A tryptophan sits immediately before the first cysteine of the redox motif in thioredoxin, offering a broad aromatic surface to any protein that docks there. The target here is a fungal thioredoxin (Fungi incertae sedis), and the binder is a helical miniprotein of 74 residues.

The target sequence is: MVQSVTSLSALQELISSGKPVAIDFYAVWCGPCKAISPKFEQWAAKYTGVTFIKVDVDQAAEIAGAMQITAMPTFMFFKDGKKVETVVGADPSKVEAAIAQIA

The starting binder sequence is: DVFDRGERELRRLVDEARRSGKVSREDIDKFERRFEFLRGNFPVFVREMGEAPAIEEIRRDFADLHRDIREALR

Predicted structure:
């Protein structure tokens, strides 16, 4: 399941937790974010060894600032506590490829 | 261009929102961040759908943003 996170410290703990992490940065007014969101939920069910997170940039401005989010949707992928990939835009093929890379 | 017009209207609406007291500082900040995200999205829209459709999408998104600010001012 995709987990909502609003706290930077909670996000950092999840990134360091030992499982790979895939993060969907979004806003409720963002059409392309809304269009890809069901796919992200489907991938969370498929790649059960990966922690799936969603971050609403309006509710978590501290996280959005710290991660330097400037366009949406943006996806970030972490393995072993380190960022492996960033995908900017609603490109399902690129996002799933990045998930598979860290899985 | 569409960004110049979109930014001028945003500035006008934000200035009015600040003067009115009807819109919280937090909501004003959210509207301004939304504009900046839309600016950042344009190259992504061009990559995904081509320049002409991307301009139409950004024009619609700016209109939605301006409408939402006007509704907050009512």
């Amino acid at each position: 399941m995709v987990q909502s996170v609003t706290s930077l410290s909670a996000l950092q703990e999840l990134i360091s937790s030992g499982k790979p992490v895939a993060i969907d940065f979004y806003a409720v007014w963002c059409g392309p974010c809304k269009a890809i969101s069901p796919k992200f939920e489907q991938w969370a069910a498929k790649y059960t060894g990966v922690t799936f997170i969603k971050v609403d940039v309006d509710q978590a401005a501290e996280i959005a600032g710290a991660m330097q989010i400037t366009a949406m949707p943006t996806f970030m992928f972490f393995k072993d506590g380190k960022k492996v990939e960033t995908v900017v835009g609603a490109d399902p093929s690129k996002v799933e490829a990045a998930i598979a890379q860290i899985a | 261009d569409v960004f110049d017009r979109g930014e001028r209207e945003l500035r006008r609406l934000v200035d009015e929102a600040r003067r009115s007291g009807k819109v919280s500082r937090e909501d004003i900040d959210k509207f301004e961040r939304r504009f900046e995200f839309l600016r950042g999205n344009f190259p992504v829209f061009v990559r995904e759908m081509g320049e002409a459709p991307a301009i139409e999408e950004i024009r619609r998104d700016f209109a939605d943003l301006h409408r939402d600010i006007r509704e907050a001012l009512r």

All structures and effects described here are computed, and each verdict rests on a predicted interface rather than on an assay. Every round mutates the parent sequence, meaning the best design so far, and is judged against it.

The starting binder meets the target through its second helix. Binder residues Arg34, Phe37 and Leu38 gather around the target's Trp29, and Phe37 extends to a largely nonpolar patch formed by Val57, Ile69, Thr70 and Met72. Further along the helix, Phe45 rests on the target's Pro32, while Asn41, Arg47 and Glu48 hydrogen-bond to the target backbone at Met72, Val88 and Ala90, respectively.

The first round introduces R33K/E48K. The binder's Arg33 only grazes the target's Asp58 and Ala61, whereas Glu48 bonds to the backbone of Ala90. Evaluated for its predicted effect on binding, the pair is unfavorable and is not kept. The variant cannot be placed on the target with confidence. Lysine cannot accept a hydrogen bond as a carboxylate does, which makes position 48 the likelier cause, although the two mutations are not separated.

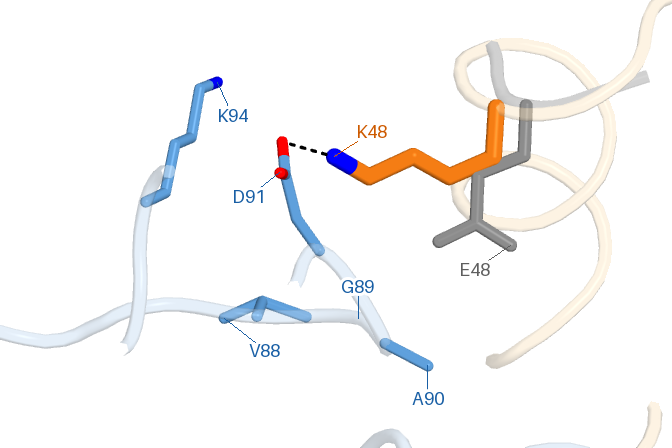
E48K beside target residues Val88, Gly89, Ala90, Asp91 and Lys94, with the old side chain gray, the new one orange and the target's residues blue. The close-ups each come from a single predicted structure, whose polar contacts are dashed; the text goes by what most predictions agree on, which may be fewer bonds.

In D29E/V44I, the binder's Asp29 has no lasting contact with the target, and Val44 brushes the target's Val88 and Gly89. The resulting binder is predicted to grip about as firmly as the parent sequence, which stays in place. Glu29 remains out of contact, while Ile44 settles against Val88. The extra methylene apparently fits but adds little.

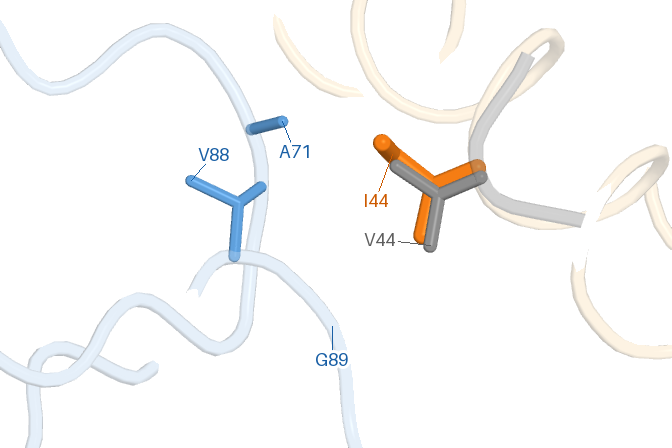
V44I with target residues Ala71, Val88 and Gly89.

F37W enlarges the binder ring that lies against Trp29, Val57, Ile69, Thr70 and Met72. The mutation likely makes a looser binder, by prediction, and is dropped. No reliable docked arrangement emerges. The fused rings of tryptophan may be too wide for a patch that accommodates phenylalanine.

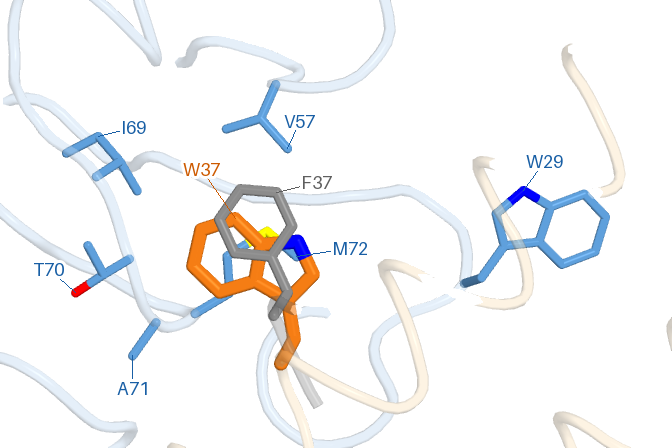
F37W among target residues Trp29, Val57, Ile69, Thr70, Ala71 and Met72.

R33E/L38R reverses the charge of the binder's Arg33, at the fringe of Asp58 and Ala61, and replaces Leu38, which leans on Trp29. Relative to the parent sequence, this is predicted to be a poorer binder, and it is set aside. Its position on the target is uncertain. Glu33 could be repelled by Asp58, or Arg38 could be an ill-suited partner for the indole ring, and the round cannot distinguish the two.

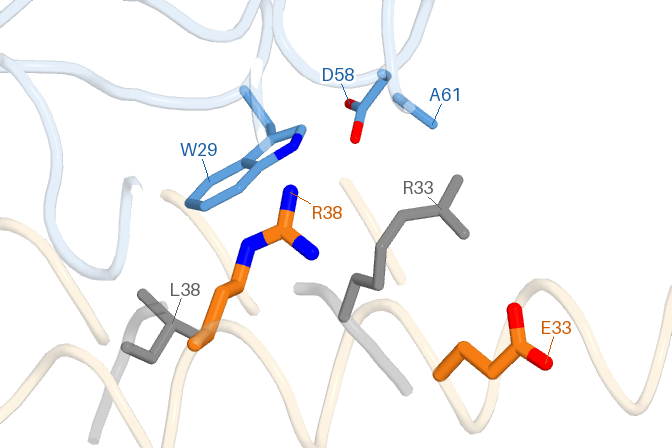
R33E/L38R with target residues Trp29, Asp58 and Ala61.

F37M puts a flexible chain in place of the binder ring that spans the patch from Trp29 to Met72. In the model it seems neutral for binding, so Phe37 is retained. Met37 keeps Trp29, Val57 and Met72 but lets go of Ile69 and Thr70, while the binder's Asn41 gains packing against Met72. That compensation may explain why a nonaromatic, hydrophobic side chain suffices.

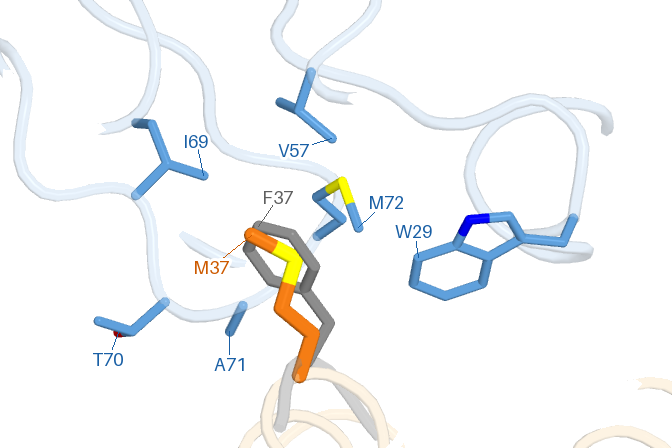
F37M among target residues Trp29, Val57, Ile69, Thr70, Ala71 and Met72.

F37Y adds a hydroxyl to the same ring, in its seat among Trp29, Val57, Ile69, Thr70 and Met72. What it produces is tighter predicted binding, and the variant becomes the parent sequence. Tyr37 touches the same target residues as phenylalanine, with no new hydrogen bond evident, so the contacts do not explain the gain. Tyrosine does preserve the shape of the ring, lengthening it without the width of tryptophan.

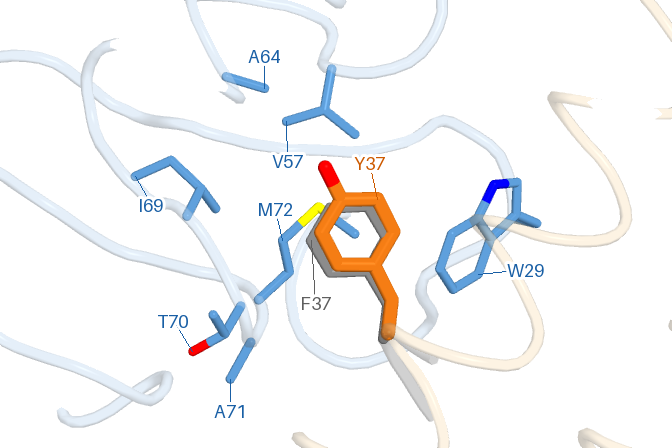
F37Y among target residues Trp29, Val57, Ala64, Ile69, Thr70, Ala71 and Met72.

The next round tests F45R, at the binder residue that covers the target's Pro32. The computed effect on binding is strongly favorable, and Arg45 is carried forward. Arginine still lies against Pro32, so the size of the gain is not evident from its contacts. Its long stem may maintain the packing while its charged tip suits a partly exposed position better than a phenyl ring does.

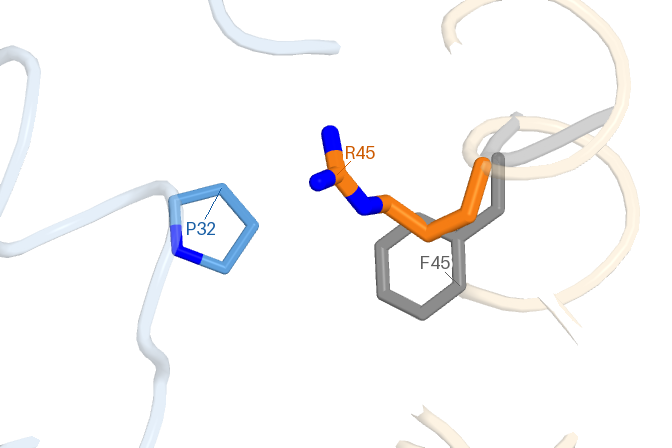
F45R beside the target's Pro32.

R33F/E57V makes two peripheral binder residues hydrophobic: Arg33, which now skims only Ala61, and Glu57 on the third helix, which skims Pro32. This yields a binder predicted to grip far less firmly, and the parent sequence stands. No dependable complex is obtained. Such light contacts hardly account for the loss, though exposed nonpolar groups or a β-branched valine within a helix could unsettle the binder itself.

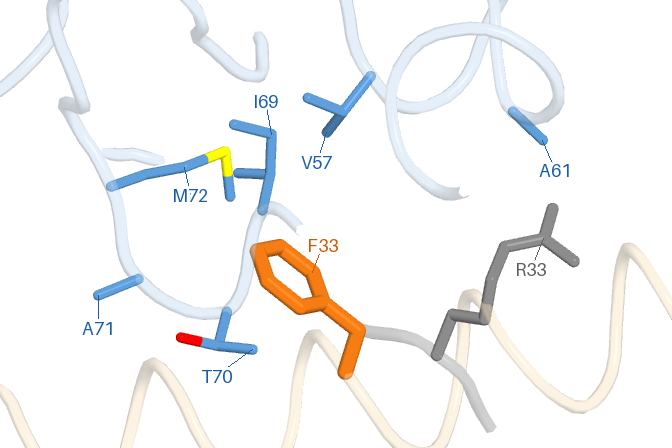
R33F with target residues Val57, Ala61, Ile69, Thr70, Ala71 and Met72.

N41E alters the binder asparagine that touches Ala71 and hydrogen-bonds to the backbone of Met72. The prediction is a much looser binder, which is discarded. The model no longer settles on a binding mode. An asparagine amide can both donate and accept hydrogen bonds, whereas glutamate is longer, only accepts, and would probably bring a poorly solvated charge into the middle of the interface.

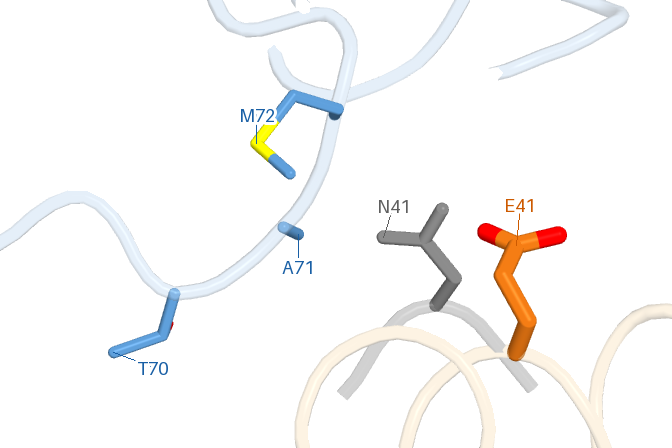
N41E beside target residues Thr70, Ala71 and Met72.

F62L/R74Q changes the binder's Phe62, in the third helix, and its terminal Arg74, neither of which is in steady contact with the target. Relative to the parent sequence, the pair gives a better predicted binder, and both mutations are adopted. Leu62 and Gln74 also stay clear of the target. Any benefit is presumably indirect, perhaps through the packing of the binder's helices, and cannot be assigned to either mutation.

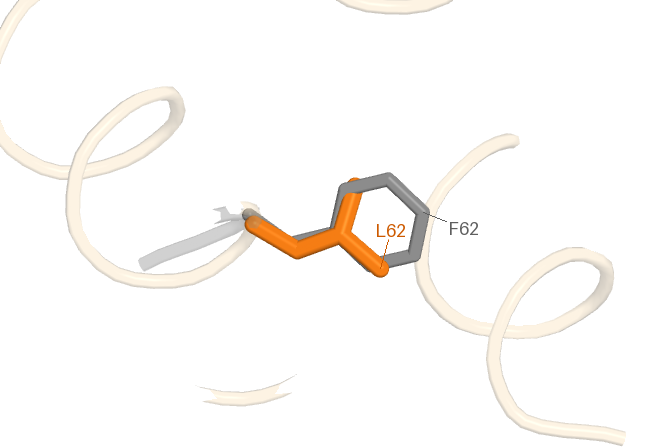
F62L, with no target residue near enough to be drawn.

R34E/L38R replaces the binder's Arg34 and Leu38, both of which press on Trp29. In the model it seems to hurt binding severely, and it is not retained. The docking becomes uncertain. Glutamate is a poor substitute for arginine against an electron-rich indole, and Arg38 puts a charge where a nonpolar group was. Arg38 has now appeared in two unfavorable pairs, but its own share is unresolved.

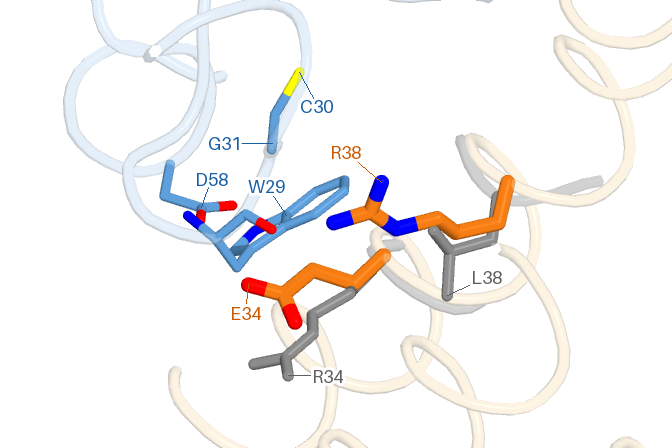
R34E/L38R, overlaid on the parent's pose, with target residues Trp29, Cys30, Gly31 and Asp58.

E36R/L38V reverses the charge of the binder's Glu36, which just reaches Thr70, and shortens Leu38 against Trp29. The result is tighter computed binding, and this variant becomes the parent sequence. Arg36 remains marginal and Val38 still meets Trp29. The new contacts lie elsewhere, as the binder's Arg45 gains a hydrogen bond to the backbone of Met72 and its Glu57 closes onto Pro32. The pair may therefore act by subtly reseating the binder.

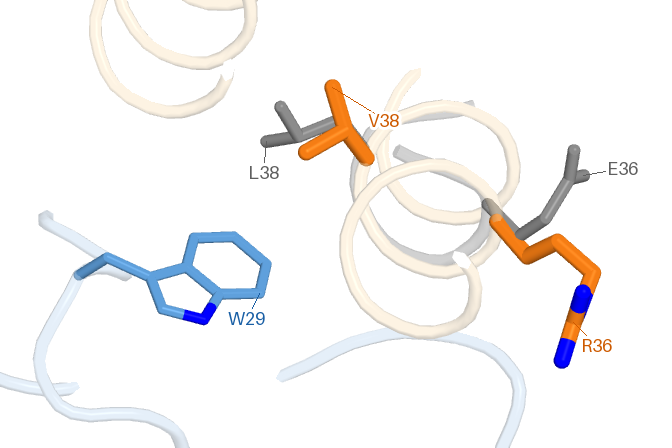
E36R/L38V with the target's Trp29.

N41V puts a nonpolar side chain at the binder position that hydrogen-bonds to the backbone of Met72. Its predicted effect is strongly unfavorable, and Asn41 stays. The variant has no well-defined placement. Valine cannot make the side-chain hydrogen bond and would probably leave a backbone group unsatisfied. Together with N41E, this suggests a need for a short, neutral, polar side chain.

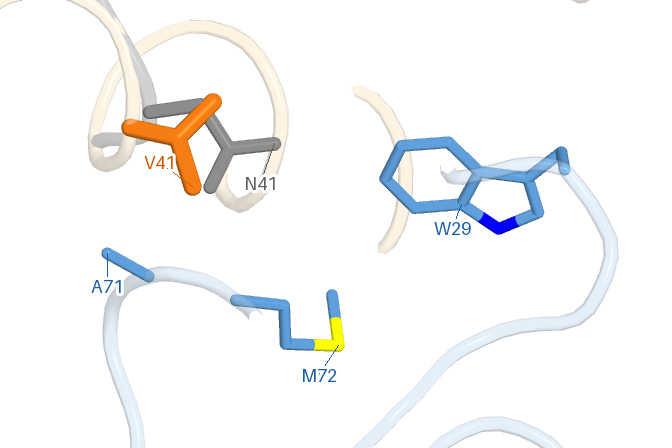
N41V, overlaid on the parent's pose, with target residues Trp29, Ala71 and Met72.

E48F replaces the binder glutamate that now lies against Gly89 as well as bonding to the backbone of Ala90. The mutant is expected to grip the target far less firmly and is rejected. Phe48 merely grazes Ala90, having lost both the bond and the packing. Because this mutation is made alone, it indicates that aromatic bulk cannot stand in for the carboxylate at this stretch of backbone.

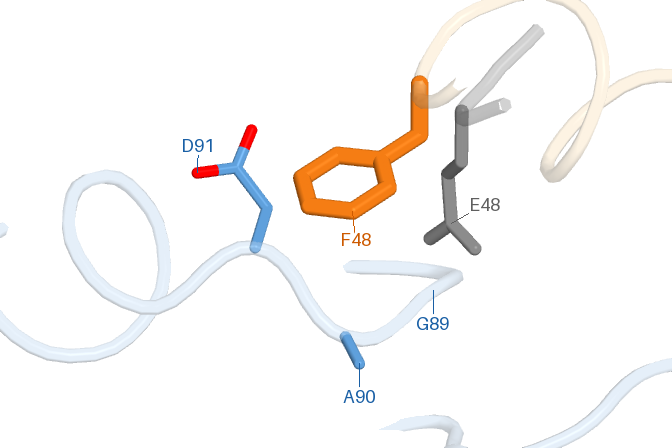
E48F beside target residues Gly89, Ala90 and Asp91.

Y37D/G40T changes the binder's Tyr37, spread across Trp29, Val57, Ile69, Thr70 and Met72, along with Gly40, which lightly touches Thr70 and Ala71. The modelled binder is much looser than the parent sequence and goes no further. No trustworthy pose is found. Aspartate would leave the nonpolar patch uncovered and place a charge beside it, a plausible cause in itself, although Thr40 may also crowd the target.

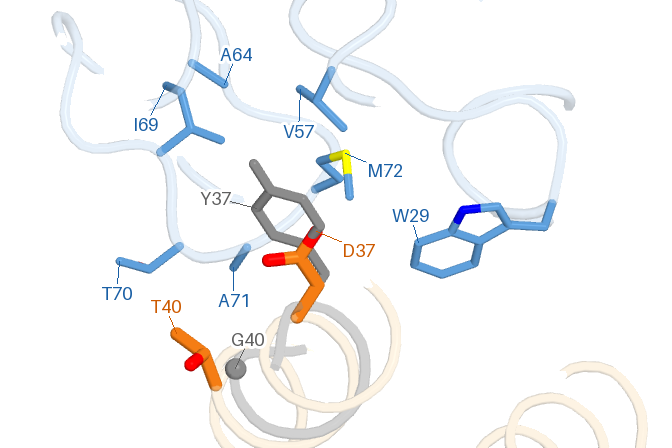
Y37D/G40T, overlaid on the parent's pose, with target residues Trp29, Val57, Ala64, Ile69, Thr70, Ala71 and Met72.

R59E reverses a charge on the binder's third helix, where Arg59 makes no persistent contact with the target. The predicted result is an equivalent binder, so the parent sequence is unchanged. Glu59 is likewise out of contact, consistent with a position whose charge matters little to the interface.

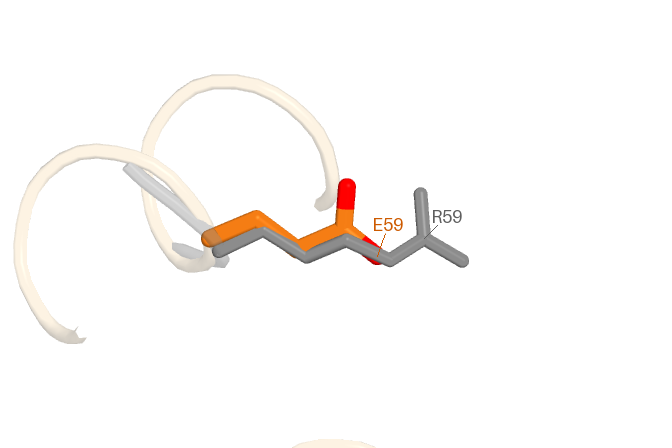
R59E, with no target residue within drawing range.

V38L/E57M restores leucine where the binder's Val38 meets Trp29 and replaces Glu57 where it rests on Pro32. The pair seems neutral in the model and is not adopted. Leu38 and Met57 each keep the contact of their predecessor. Barring effects that cancel, position 38 appears to accept either aliphatic residue, and an unbranched chain can serve at position 57 without a charge.

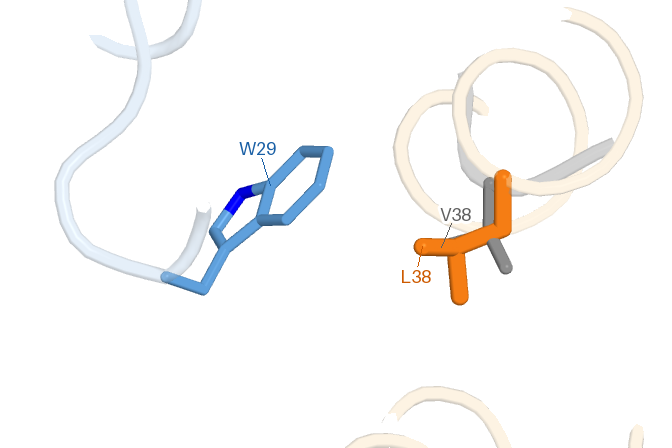
V38L beside the target's Trp29.

E48I/E57S replaces the binder's Glu48, engaged with Gly89 and the Ala90 backbone, and its Glu57, in contact with Pro32. What follows is much weaker predicted binding, and neither mutation is kept. Ile48 holds on to Gly89 but loses the hydrogen bond, and Ser57 falls away from the target. The binder's Arg45 also loses its bond to Met72, while its Arg47 comes close to the like-charged Lys94 of the target. The acidic residues may help to position and offset these arginines, though their separate roles are not established.

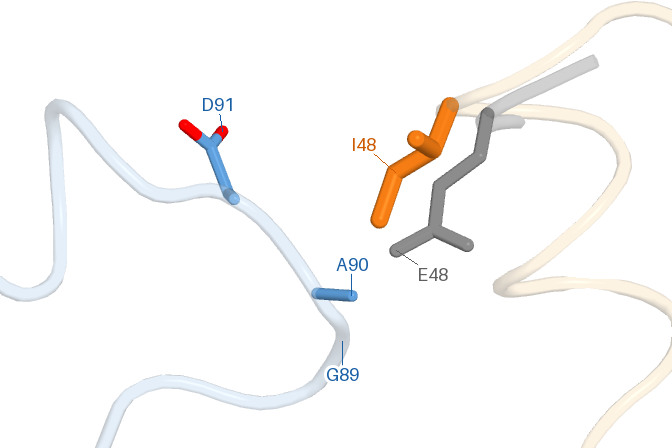
E48I beside target residues Gly89, Ala90 and Asp91.

R34Y/E57R exchanges the binder's Arg34, against Trp29, for an aromatic residue and reverses the charge of Glu57, against Pro32. The computed effect is strongly unfavorable, and the parent sequence is retained. The variant cannot be docked with any certainty. Tyrosine may fail to reproduce the way arginine lies on the indole, or Arg57 may repel the binder's own Arg45, which also contacts Pro32.

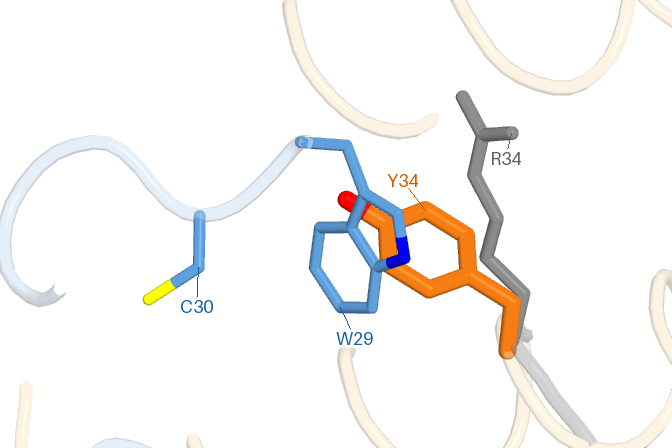
R34Y, overlaid on the parent's pose, with target residues Trp29 and Cys30.

The best design overall is the one reached in the twelfth round, carrying E36R/F37Y/L38V/F45R/F62L/R74Q. It is predicted to bind far better than the starting design, and its interface is modelled with confidence.

Its sequence is: DVFDRGERELRRLVDEARRSGKVSREDIDKFERRFRYVRGNFPVRVREMGEAPAIEEIRRDLADLHRDIREALQ

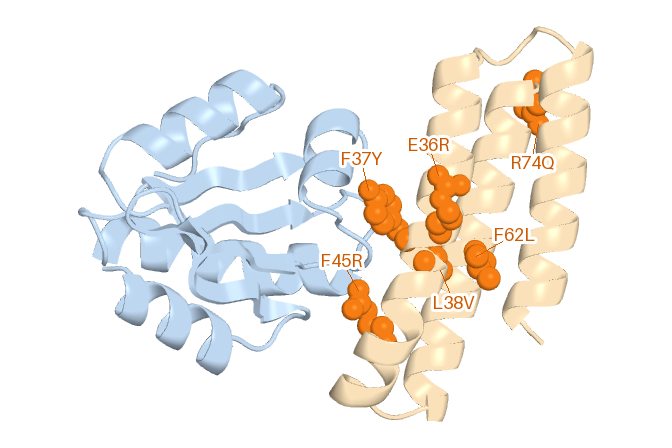
The final complex, with the target pale blue, the binder pale orange and the side chains that differ from the start shown as orange spheres.

The predictions favor a binder that covers the nonpolar surface around the target's Trp29 and hydrogen-bonds to the exposed backbone nearby. Tyrosine is preferred at binder position 37, with phenylalanine and methionine serviceable and tryptophan disfavored. Arg34 and a valine or leucine at position 38 complete the cover of Trp29. Asn41 and Glu48 supply the backbone bonds to Met72 and Ala90, and no tested replacement of either is tolerated. Arginine is strongly preferred to phenylalanine at position 45, where it lies on Pro32 and can reach the Met72 backbone. In support, valine or isoleucine at position 44 meets Val88, and glutamate or methionine at position 57 meets Pro32. Arg47 bonds to the backbone of Val88 and Lys30 touches Asp58, although neither binder residue is varied.

The clearest things to avoid, according to the predictions, are a nonpolar residue at position 41 or 48, an acid at position 41 and a wider ring at position 37. Charge at position 37 or 38, replacement of Arg33 or Arg34, and valine, serine or arginine at position 57 also accompany predicted losses, but only in paired mutations, so these cautions are less certain.